Biochemist: The target is a bacterial MaoC family dehydratase: MSPPSFSSLARRSQNVIPAEDLQNFLDTFLYREPAVLLDEITHLDPETGRVRALLDTARALPFAASQRVTDLHPAHVSGAELVMATGSLGCLHAYFFHGCRWDQGWAGFGNRIHRADFKQLARIGPVVELNSQETKTRIGPSRVVIRFTFEFFQDGNPVYVGDQSAMFVKNKAIA

The starting minibinder is: DDEILKVKIYFDDDDDDSATVYLRVSLDQLKKKGFAKFKVKVKDKDGNIEDVTVIVFQGANGTLYPSYRFPDDD

Structural biologist: All structures and binding effects here come from computation rather than measurement.

Biochemist: What does F57->Y do in the binder?

Structural biologist: The predicted effect is neutral, so the template stays. On strand 4, F57 rests against target T48 and Q133; tyrosine keeps only Q133. Binder F35 and I55 pick up T48, and binder K37 pairs with target E47, perhaps compensating.

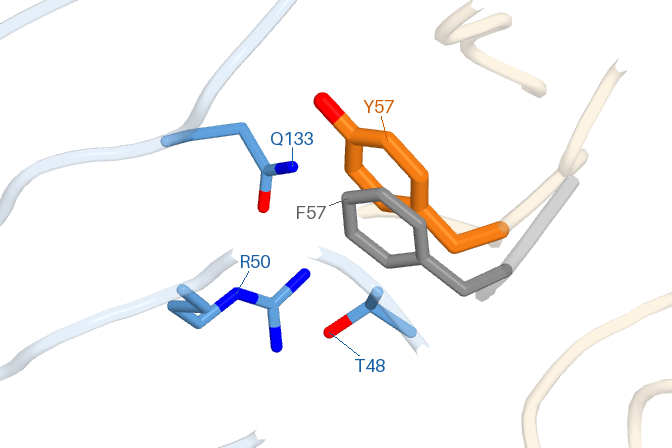
F57->Y near target T48 and Q133, with the old side chain gray, the new one orange and target residues blue. These views use one predicted model apiece and draw its polar contacts as dashes; the text follows the consensus of the predictions, so the two can differ.

Biochemist: And D73->E?

Structural biologist: Its predicted effect is positive, and it becomes the template. This loop residue keeps its backbone hydrogen bonding with target I139 but leaves target G140. Binder F11 gains a hydrogen bond to target R138 involving the backbone, so the benefit may be indirect.

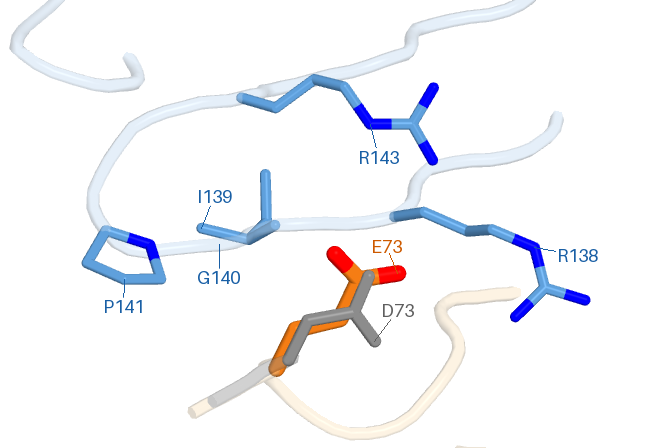
D73->E beside target R138, I139 and G140.

Biochemist: What about S67->A + Y68->R?

Structural biologist: The predicted effect is strongly negative. In the template's strand 5, S67 hydrogen-bonds to target E134's backbone and touches T135, while Y68 pairs its backbone with target T135 and T137 and leans on K136. The variant cannot be placed reliably. Losing the serine hydroxyl or putting arginine beside a lysine could each contribute.

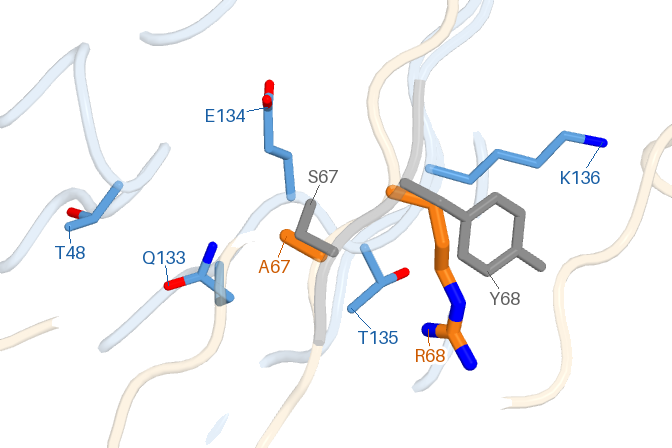
S67->A + Y68->R near target E134, T135 and K136.

Biochemist: How does K31->E + N48->K fare?

Structural biologist: Neutral, in the prediction, and the template stands. These binder positions, in helix 1 and strand 4, make no lasting target contact before or after, which probably explains why their charges matter little.

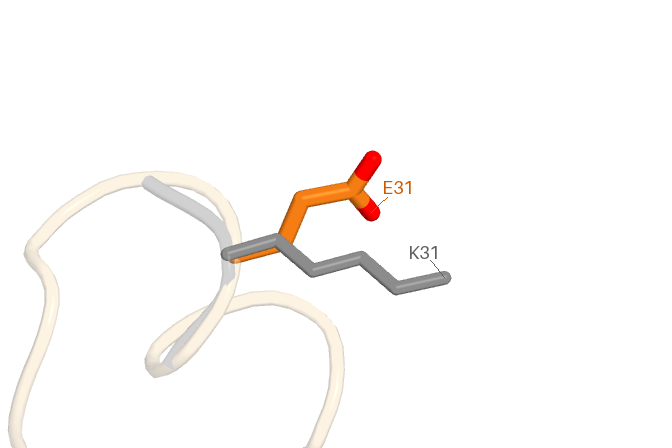
K31->E, with no target residue close enough to draw.

Biochemist: And S67->M?

Structural biologist: This has a strongly negative predicted effect, leaving no dependable binding mode. Methionine is bulkier and lacks the hydroxyl that can bond to target E134's backbone. Alanine lacks it too, suggesting that this site needs a small, polar side chain.

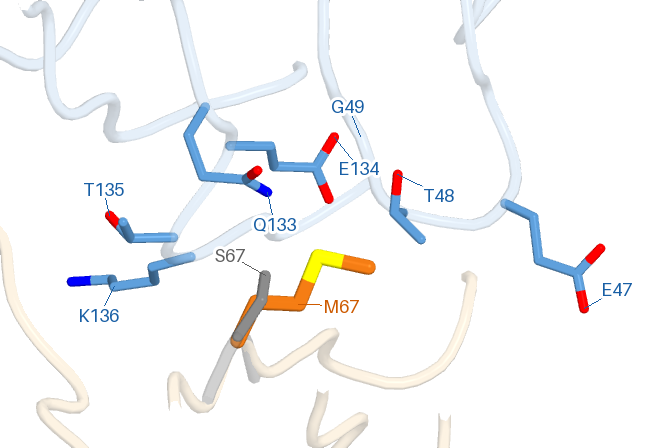
S67->M among target Q133, E134 and T135.

Biochemist: What happens with F57->H + F70->E?

Structural biologist: The predicted effect is sharply negative, and the placement becomes uncertain. Binder F57 covers target T48 and Q133, while F70, on strand 5, lies against target K136 and R138 and pairs its backbone with T137. Both replacements are more polar and may lose that packing, but their shares cannot be separated.

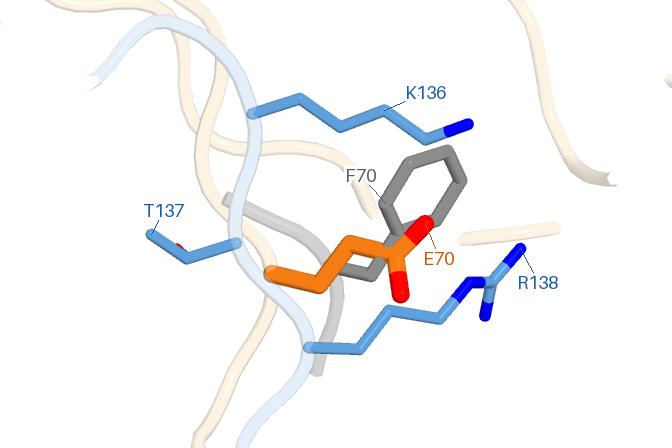
F70->E overlaid on the template's pose, near target K136, T137 and R138.

Biochemist: What of F70->Y + E73->Q?

Structural biologist: Strongly negative is the predicted effect, with no trustworthy arrangement. One substitution adds a hydroxyl to the ring beside target K136 and R138; the other removes a charge near target I139. The template's contacts don't reveal why such modest changes cost so much.

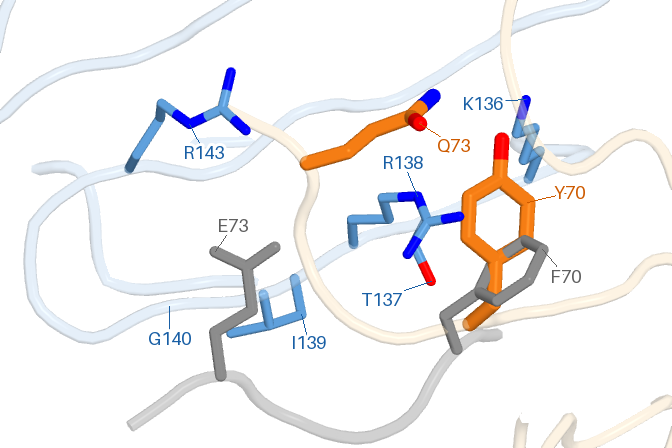
F70->Y + E73->Q overlaid on the template's pose, along target K136 through G140.

Biochemist: And Y68->H + F70->T?

Structural biologist: The pair has a heavily negative predicted effect and cannot be positioned with confidence. Both template rings lie against target K136, and F70 also meets R138. Smaller side chains plausibly cover less of these residues' long hydrocarbon stems.

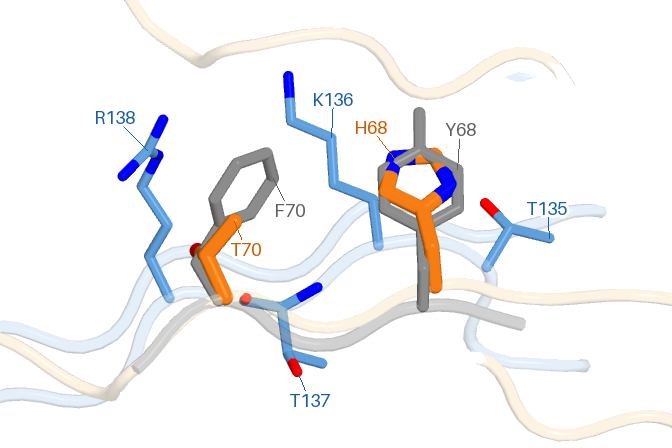
Y68->H + F70->T overlaid on the template's pose, along target T135 through R138.

Biochemist: How about D72->A + E73->L?

Structural biologist: The predicted effect is very negative, with no reliable complex. Binder D72 only grazes target I139, and E73 bonds to it through the backbone. Removing both acids near target R138 may cost electrostatic attraction, though those contacts don't establish that.

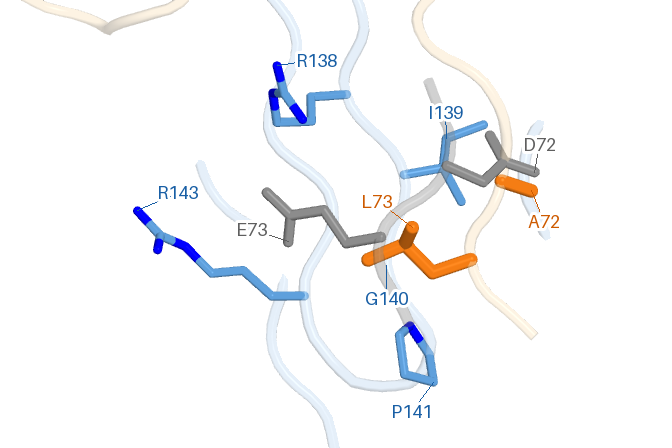
D72->A + E73->L near target R138, I139 and R143.

Biochemist: What does A60->D + D74->N do?

Structural biologist: Here the predicted effect is positive, and both substitutions enter the template. Binder loop position 60 goes from no steady contact to a salt bridge with target R52, while position 74 brushes target P141 either way. The bridge might help, but neither substitution is isolated.

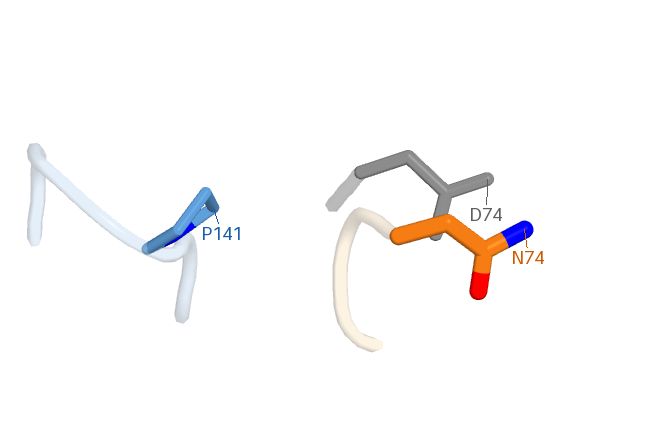
D74->N beside target P141.

Biochemist: And D13->N + Y68->W?

Structural biologist: The prediction is a strongly negative effect, with the binding mode unresolved. The template's loop residue D13 hydrogen-bonds with target N111 and R112. Asparagine removes its charge, while tryptophan may crowd the strand pairing near target K136; either could be responsible.

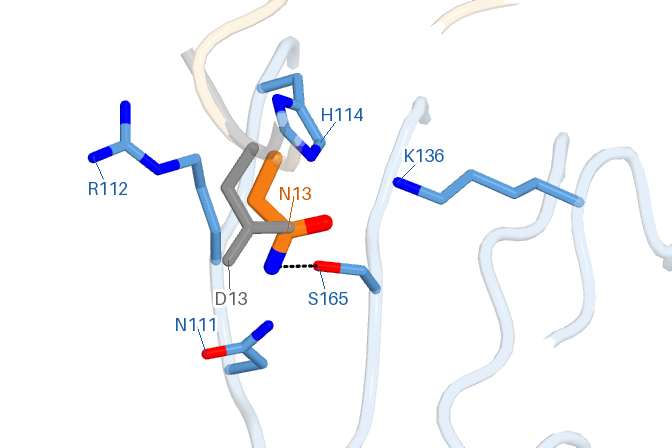
D13->N near target N111, R112 and K136.

Biochemist: What about F35->Y + P71->H?

Structural biologist: Their predicted effect is positive, giving a new template. Binder loop residue F35 rests on target E47; tyrosine adds a hydrogen bond to it and reaches target T48. Position 71, on strand 5, only skims target I139 either way. Binder K37 and E50 gain salt bridges with target E47 and R138 respectively, and binder I55 meets T48, though E73 loses its backbone bonding to I139. The hydroxyl suits an acidic partner, but the credit belongs to the pair.

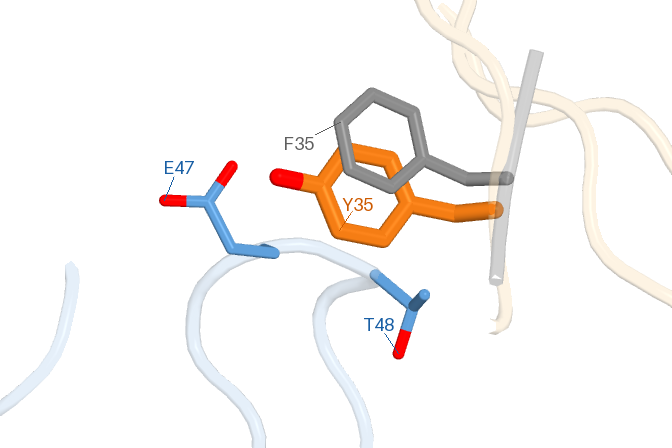
F35->Y beside target E47 and T48.

Biochemist: And D60->Q?

Structural biologist: The predicted effect is neutral, so D60 stays. In this template it no longer holds target R52 steadily, and glutamine makes no lasting contact either.

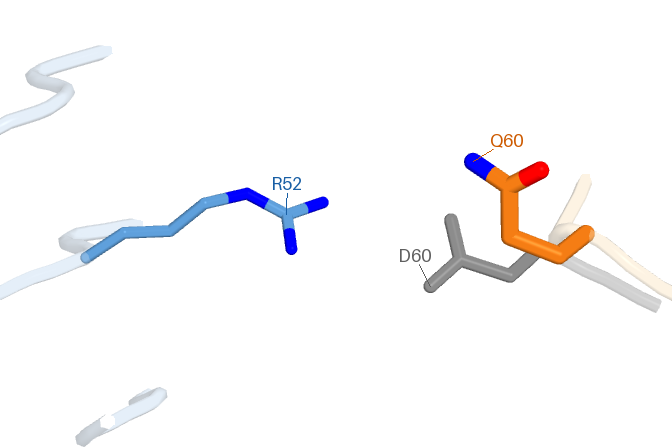
D60->Q near target R52.

Biochemist: What about D60->S?

Structural biologist: Again the predicted effect is neutral, and the template is unchanged. Serine also finds no steady partner, suggesting that the earlier salt bridge is dispensable here.

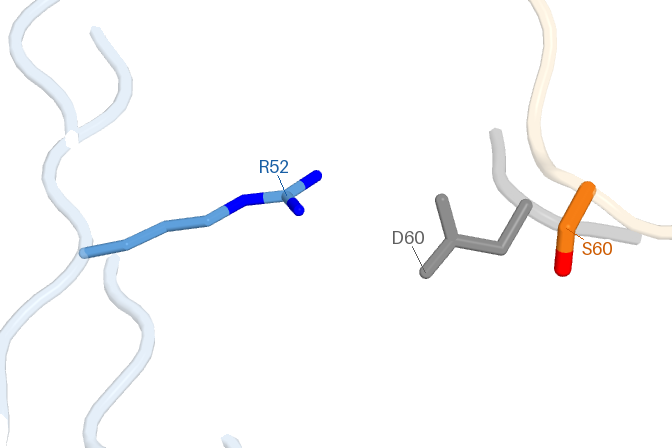
D60->S near target R52.

Biochemist: How does F11->Q + Y68->E fare?

Structural biologist: It has a negative predicted effect. Binder loop position 11 keeps its hydrogen bond to target R138, and E68 keeps the backbone pairing with target T135 and T137 but loses the packing against K136. Binder H71 settles against target I139 as R69 leaves it. Losing the tyrosine ring may be the cost, though Q11 could contribute.

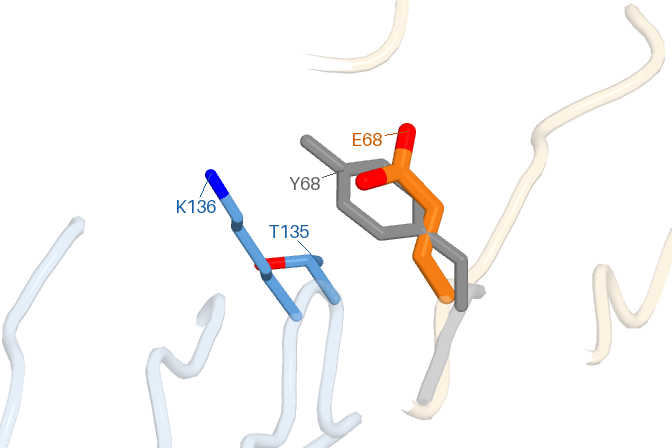
Y68->E beside target T135 and K136.

Biochemist: And E3->K?

Structural biologist: The predicted effect is neutral, so it isn't kept. Neither side chain at this strand 1 position engages the target steadily.

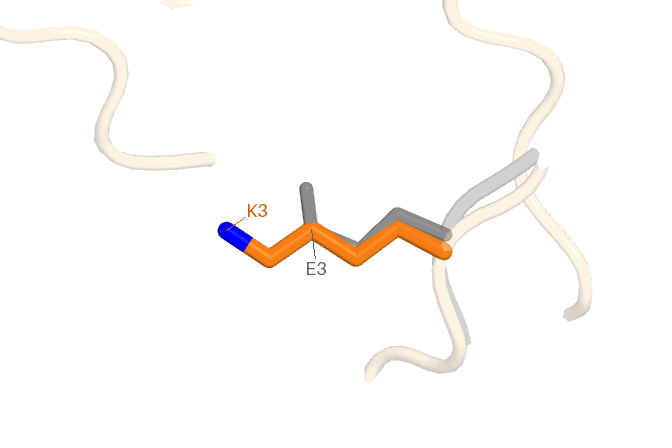
E3->K, with no target residue close enough to draw.

Biochemist: What happens with K37->R + E50->F?

Structural biologist: The predicted effect is strongly negative. On binder strand 3, arginine preserves the salt bridge with target E47, but on strand 4, phenylalanine trades the bridge with target R138 for packing. Binder R69 shifts from target I139 to H98, and binder F70 loses target K136. The missing charge pair is a likely cause, though it isn't isolated.

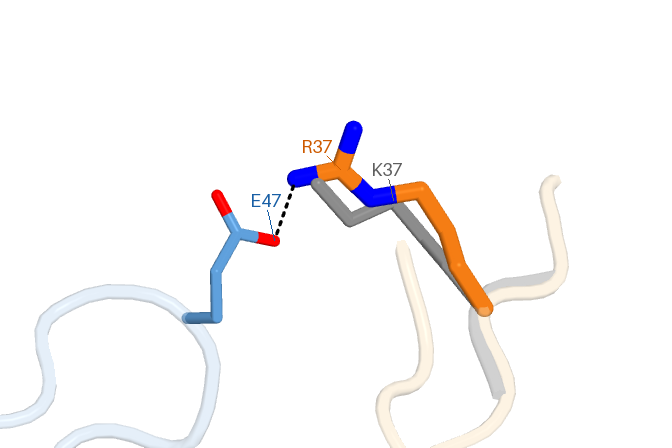
K37->R beside target E47.

Biochemist: Which design comes out best overall?

Structural biologist: The template carrying F35->Y + A60->D + P71->H + D73->E + D74->N, with a confidently modelled interface and a strongly positive predicted effect relative to the start: DDEILKVKIYFDDDDDDSATVYLRVSLDQLKKKGYAKFKVKVKDKDGNIEDVTVIVFQGDNGTLYPSYRFHDEN

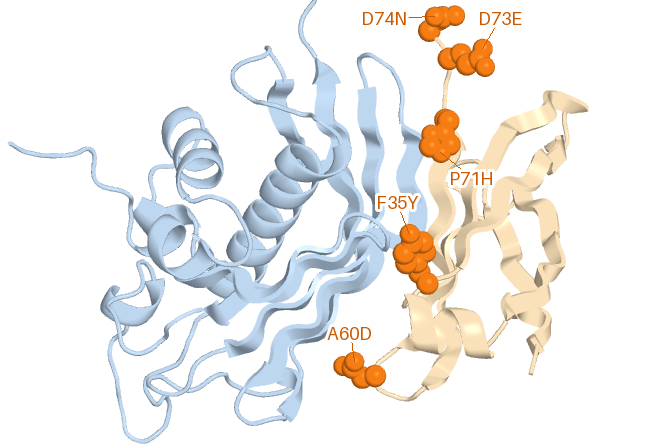
The final complex, with the target pale blue, the binder pale orange and side chains that differ from the start as orange spheres.

Biochemist: So what does this target want from a binder?

Structural biologist: The predictions favor a strand running along target E134 through I139, held by backbone hydrogen bonds and supported by binder residues 10 to 12. On that strand they favor the small, polar S67, a basic R69 opposite target E134, and the rings of Y68 and F70 against target K136, with F70 also covering R138.

Around it, they favor acids at binder 50 and 72 facing target R138, Y35 and a base at 37 facing target E47, and hydrophobic I55 and F57 over target T48, with tyrosine tolerated at 57. Glutamate is preferred to aspartate at binder 73, while positions 3, 31, 48 and 60 accept the changes tried.

They disfavor methionine at 67 and every variant that replaces Y68 or F70, or strips the acid from 13, 50, 72 or 73. Apart from S67->M, those warnings rest on paired substitutions, so each position's individual importance remains uncertain.